The target is an aldehyde dehydrogenase from Actinomycetes.

Target sequence: MLMADHIVETTVPVTGVETEQDVVKCLQSLYDEFARLGLGQATFEITDEHTVLYIKHKDSIEPDLEAVDHALRAAGDYSIANT

Starting binder sequence: HRVRYYMAIGPPPKPGADKKKLARLQKKARKAAKKASVKAVDEVMDAMFEYEDNPDLKAKAVAALVKHFGLSEDEAEFLADNSGYWVVPHDVPQ

Structure prediction before any mutation:
Amino acid sequence: MLMADHIVETTVPVTGVETEQDVVKCLQSLYDEFARLGLGQATFEITDEHTVLYIKHKDSIEPDLEAVDHALRAAGDYSIANT
Amino acid sequence: HRVRYYMAIGPPPKPGADKKKLARLQKKARKAAKKASVKAVDEVMDAMFEYEDNPDLKAKAVAALVKHFGLSEDEAEFLADNSGYWVVPHDVPQ
């Protein structure tokens, strides 16, 4: 291994994701998109006030947030927040 | 309070893989992750991601699972090679 890409994290605020079941539905929908887009890992963080999706990916890859939003909407009443 | 849900992505289970063993080990790992520090869970998840990208890093991923999730080396190796898609919740204290 001569050099590894840098792993960076893109922060995406989301709406509608409040429970573990919501997360599972969203991650299942995102799984196929992440493989297609070359994205690596997704982590949802839920607080009392917000839910945020963290996407870890190689810095050589630009996340397609339209595709992410589409996958969330396909999974249910979920979407990227307008912020 | 905050809760994190990590998506672990690894090689898909091989046909004929012991599905009961996989489910048991995923459950064991989820239990361990709930009690681990944020740093420990991040280390495991990063190592699994790096292994997925680079097969030469399997030993690091196995070591992280043993160290932080308390799996045996055999259990960690099985999970690393067959994890597919699974969700790991982590309650972040305070």

All structures and binding effects described here are predicted by computation, not measured in a laboratory.

Problem: Binder Val3 makes a backbone hydrogen bond with target Ile46, and its strand neighbor Tyr6 packs on target Thr43. How does V3K+Y6K fare?

Solution: Predicted affinity falls, and the starting design remains the parent sequence. The variant cannot be placed reliably on the target. Lysines may unsettle the strand that pairs with the target, but neither edit can be singled out.

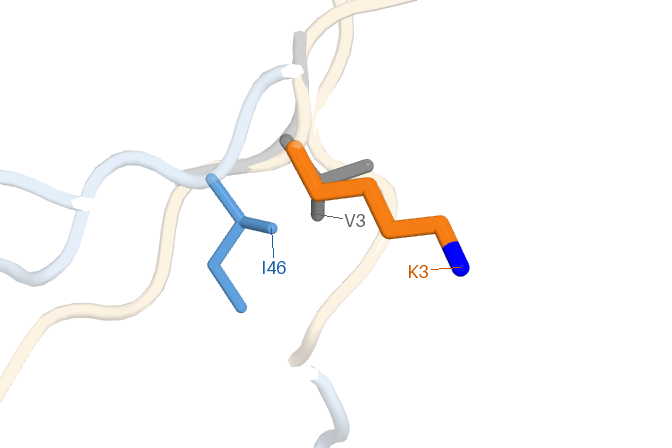
V3K beside target Ile46, with the old side chain gray, the new one orange and target residues blue. In every panel, a dashed line is a polar contact in that particular model; the text follows the consensus of the predictions, so the two can differ.

Problem: Binder Ile9, in a loop, rests on target Tyr31, while Asp42, in the binder's second helix, has no lasting contact. What does I9P+D42E do?

Solution: The calculation favors it, and both edits enter the parent sequence. Pro9 has no stable contact here, and Glu42 only grazes target Lys56. Binder Glu52 and Tyr85 gain hydrogen bonds to target Tyr31, though some contacts elsewhere go. Proline may stiffen the loop, but the credit cannot be divided.

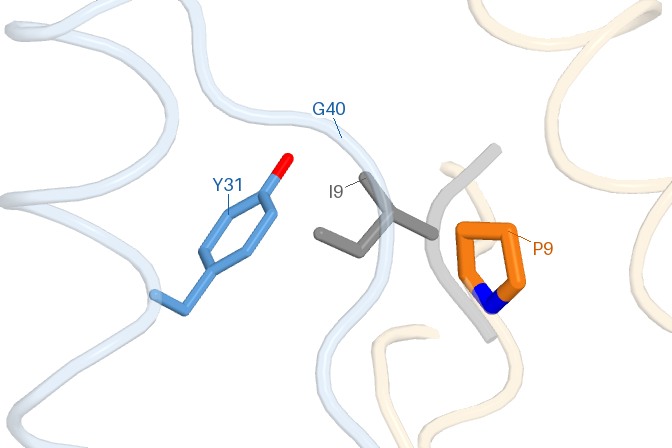
I9P with target Tyr31 and Gly40.

Problem: Binder Val3 meets target Ile46 through its backbone. What follows from V3A?

Solution: Predicted affinity falls sharply. The backbone hydrogen bond survives, so that contact does not explain the loss. Valine's branched side chain suits strands better than alanine or lysine does, and may help hold this one in shape.

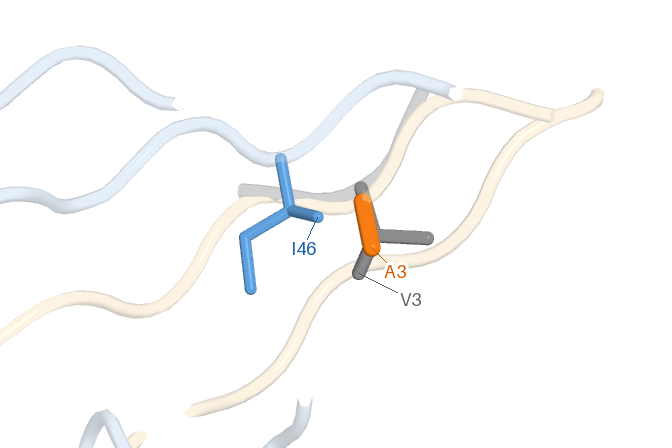
V3A beside target Ile46.

Problem: Glu52, in the binder's second helix, hydrogen-bonds to target Tyr31. How does E52D compare?

Solution: Predicted affinity is essentially unchanged, and Glu52 stays. The shorter aspartate loses the bond, as does binder Tyr85, suggesting that these bonds to target Tyr31 contribute little.

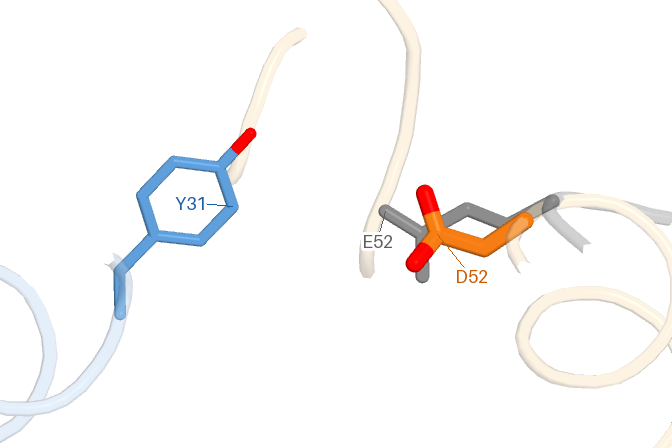
E52D near target Tyr31.

Problem: Phe49, in the same binder helix, lies against target Gln41. What is the effect of F49I?

Solution: The variant is disfavored by the calculation. Ile49 still touches target Gln41, but binder Asp46 loses its hydrogen bond to that residue and binder Met7 leaves target Tyr31. A flat ring probably fits this surface better than a branched chain.

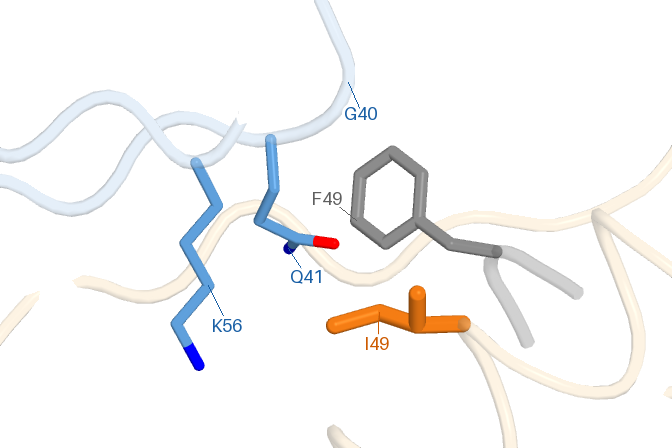
F49I with target Gly40, Gln41 and Lys56.

Problem: Tyr85, in a binder loop, both packs on and hydrogen-bonds to target Tyr31. What happens with Y85F?

Solution: Predicted affinity rises, and Phe85 joins the parent sequence. The ring now lies across Leu27, Gln28 and Tyr31 of the target helix, and binder Met7 regains its backbone bond with target Ala42. Without a hydroxyl to satisfy, the ring can probably settle more snugly on this largely nonpolar patch.

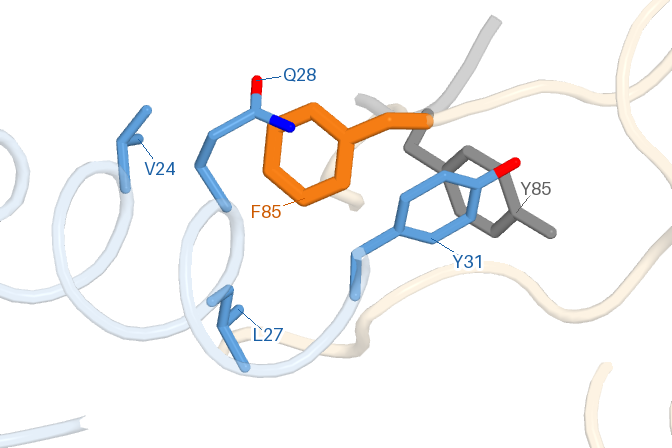
Y85F with target Val24, Leu27, Gln28 and Tyr31.

Problem: In this parent's model, binder Phe49 touches target Ile7, Gly40, Gln41 and Lys56. How does F49W fare?

Solution: The calculation finds little difference, so Phe49 stays. Tryptophan trades target Gln41 for His57 and keeps the rest. There seems to be room for a larger ring, but no reward for it.

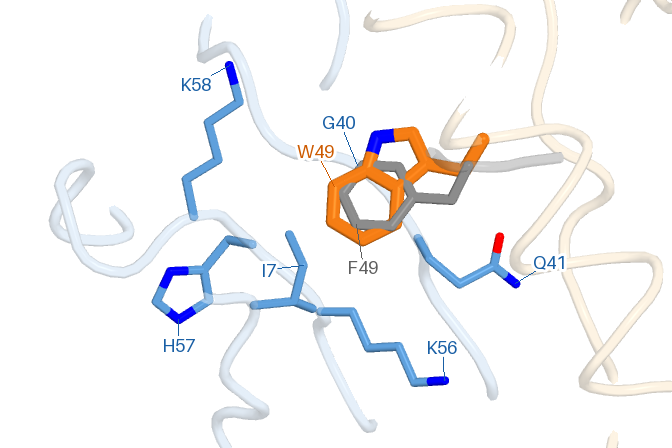
F49W with target Ile7, Gly40, Gln41, Lys56 and His57.

Problem: Lys34, in the binder's first helix, makes no consistent contact with the target. What does K34R do?

Solution: It is favored by the calculation and is carried forward. Arg34 forms a salt bridge with target Glu20, while binder Met7 adds packing on target Leu30. Arginine's longer reach and broad charged tip likely secure a pairing that lysine does not hold.

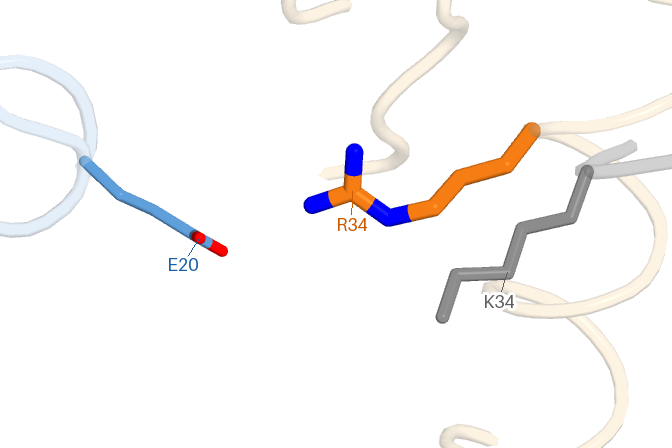
K34R with target Glu20.

Problem: Binder Tyr5 packs on target Glu20, Val23 and Ile46, with a backbone bond to Phe44. Binder Phe85 covers target Leu27, Gln28 and Tyr31. What comes of Y5V+F85W?

Solution: A large fall in predicted affinity follows. Val5 keeps the backbone bond but packs only on target Val23, and Trp85 only on target Tyr31. Valine may be too small and tryptophan too bulky, though their shares are unknown.

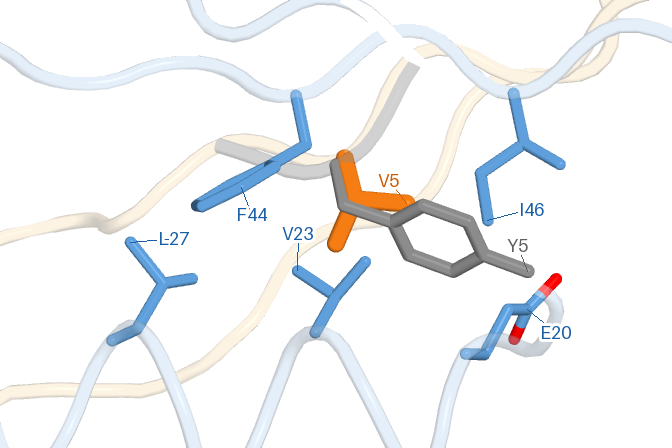
Y5V with target Glu20, Val23, Phe44 and Ile46.

Problem: Binder Pro9 now rests against target Tyr31. How does P9K compare?

Solution: The calculation strongly disfavors it. Lys9 still touches target Tyr31, but the salt bridge from binder Arg34 to target Glu20 disappears, while binder Glu42 pairs with target Lys56. A looser loop may let the binder shift, which would fit a structural role for proline.

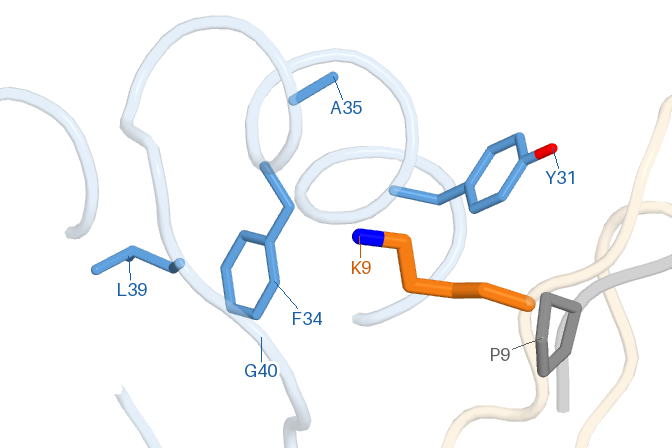
P9K with target Tyr31, Phe34 and Gly40.

Problem: Binder Phe49 packs on target Gln41, and binder Glu52 leans on and hydrogen-bonds to target Tyr31. What is the result of F49Y+E52F?

Solution: Predicted affinity falls. Tyr49 stays on target Gln41, Phe52 finds no lasting contact, and binder Pro9 slips off target Tyr31. The added hydroxyl or the new ring could be responsible, and this variant cannot distinguish them.

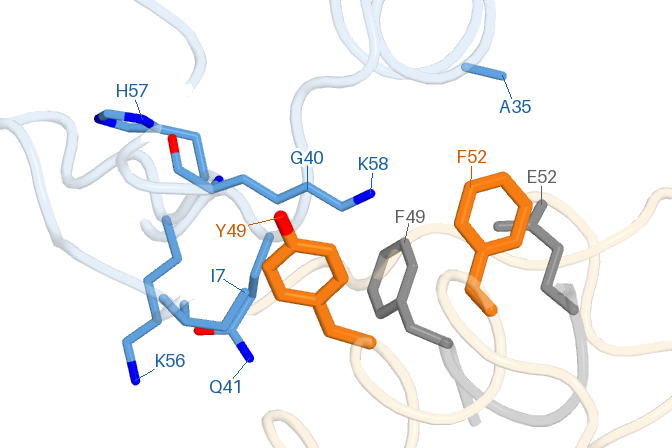
F49Y+E52F with target Ala35, Gly40, Gln41 and Lys56.

Problem: Binder Arg2 lies along target Glu45 and Thr47, forming a salt bridge with Glu45. Binder Phe85 spans target Leu27, Gln28 and Tyr31. How does R2K+F85Y fare?

Solution: This pair is disfavored by the calculation. Lys2 keeps the packing without the bridge, and Tyr85 touches only target Tyr31. Restoring the hydroxyl undoes an earlier gain, so the lost bridge need not account for the decline.

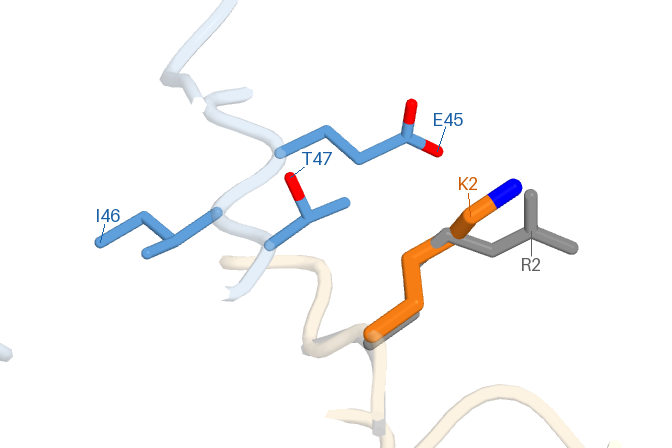
R2K with target Glu45, Ile46 and Thr47.

Problem: Binder Glu52 offers target Tyr31 both packing and a hydrogen bond. What does E52A do?

Solution: Predicted affinity holds about level, and the parent sequence is kept. Alanine gives up both interactions. Together with the aspartate result, this suggests that the glutamate's contacts are dispensable.

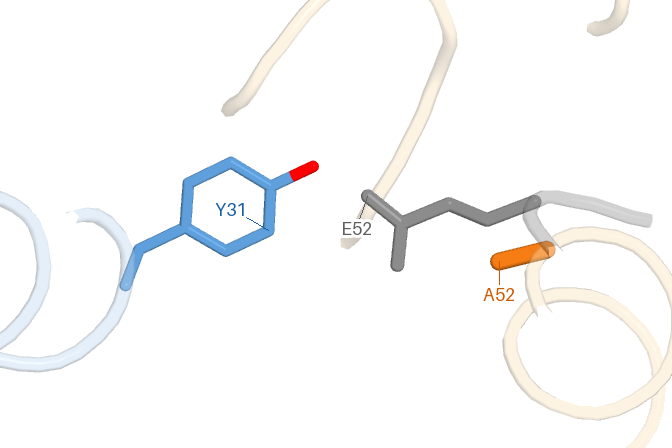
E52A near target Tyr31.

Problem: Gly10, in a binder loop, just brushes target Tyr31, and binder Phe49 sits on target Gln41. What happens with G10S+F49Q?

Solution: Predicted affinity falls steeply. Ser10 makes a backbone hydrogen bond to target Tyr31, Gln49 moves to target Gly40, and binder Met7 loses packing on target Leu30 and Ala42. Losing the ring, glycine's backbone freedom, or both may outweigh the new bond.

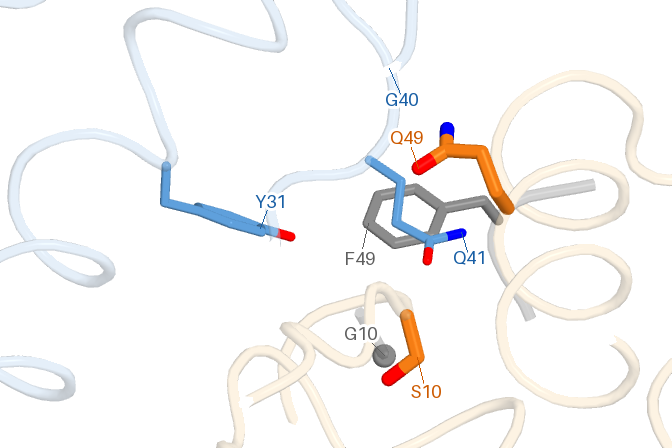
G10S+F49Q with target Tyr31, Gly40 and Gln41.

Problem: Binder His1 skims target Ile46, Thr47 and Asp48. Val87, in the binder's second strand, packs on target Val24 and Leu27. How does H1R+V87F compare?

Solution: The variant is heavily disfavored by the calculation. Arg1 remains peripheral and Phe87 reaches target Glu20 as well, but binder Met7 and Pro9 lose packing on the target helix. The bulky ring may wedge the surfaces apart, although it is not tested alone.

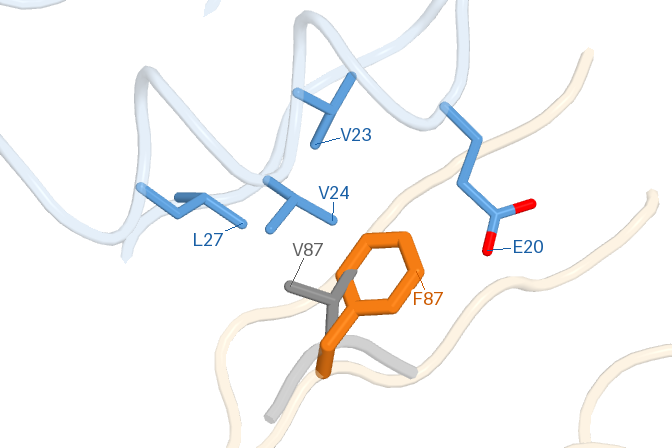
V87F with target Glu20, Val23, Val24 and Leu27.

Problem: Binder Gly10 lightly touches target Tyr31, while binder Val87 rests on target Val24 and Leu27. What is the effect of G10A+V87E?

Solution: Predicted affinity falls by a wide margin. Ala10 still makes only slight contact, while Glu87 loses target Leu27 and sits near the like charge of target Glu20. Repulsion and poorer packing are plausible causes, but replacing the glycine may also matter.

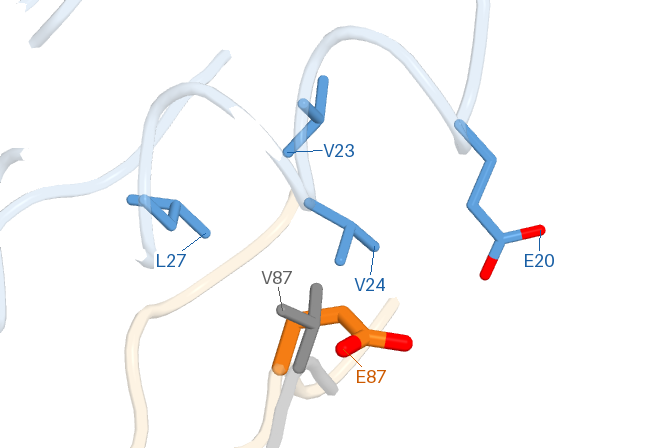
V87E with target Glu20, Val23, Val24 and Leu27.

The best design carries I9P+K34R+D42E+Y85F. Its predicted affinity is far above the starting design's, and its interface is modelled with confidence.

Final binder sequence: HRVRYYMAPGPPPKPGADKKKLARLQKKARKAARKASVKAVEEVMDAMFEYEDNPDLKAKAVAALVKHFGLSEDEAEFLADNSGFWVVPHDVPQ

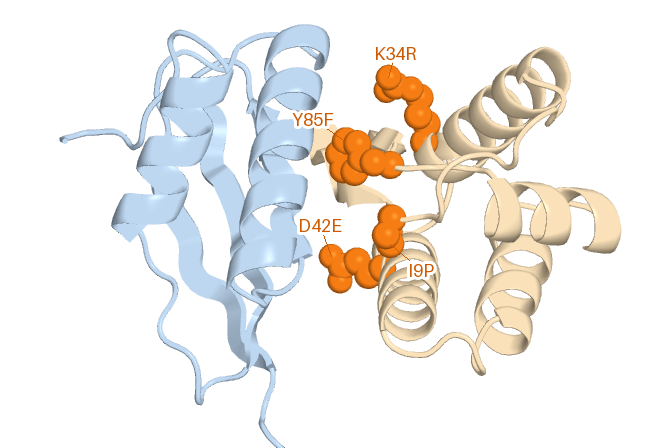
The final complex, with the target pale blue, the binder pale orange and side chains that differ from the start as orange spheres.

The predictions favor a binder whose first strand pairs with the target's, through backbone bonds from binder Val3, Tyr5 and Met7 to target Ile46, Phe44 and Ala42. Position 3 appears to need a strand-forming side chain, while the large Tyr5 and the flexible, nonpolar Met7 reach across to the target helix. Along that helix, the calculation prefers a plain phenyl ring at binder position 85 and appears to suit a compact nonpolar residue at 87. Binder position 49 does best with phenylalanine or tryptophan, and the loop with proline at 9.

Around this core, arginine at binder position 34 is favored for pairing with target Glu20. The best model also keeps salt bridges from binder Arg2 and Arg4 to target Glu45, and from binder Asp46 to target Lys56. Binder position 52 tolerates smaller residues.

The predictions argue against alanine at binder position 3, lysine at 9, isoleucine at 49 and tyrosine at 85. On the weaker evidence of paired edits, they also discourage lysines in the pairing strand, shrinking Tyr5, replacing Gly10, and adding bulk at 85 or bulk or negative charge at 87.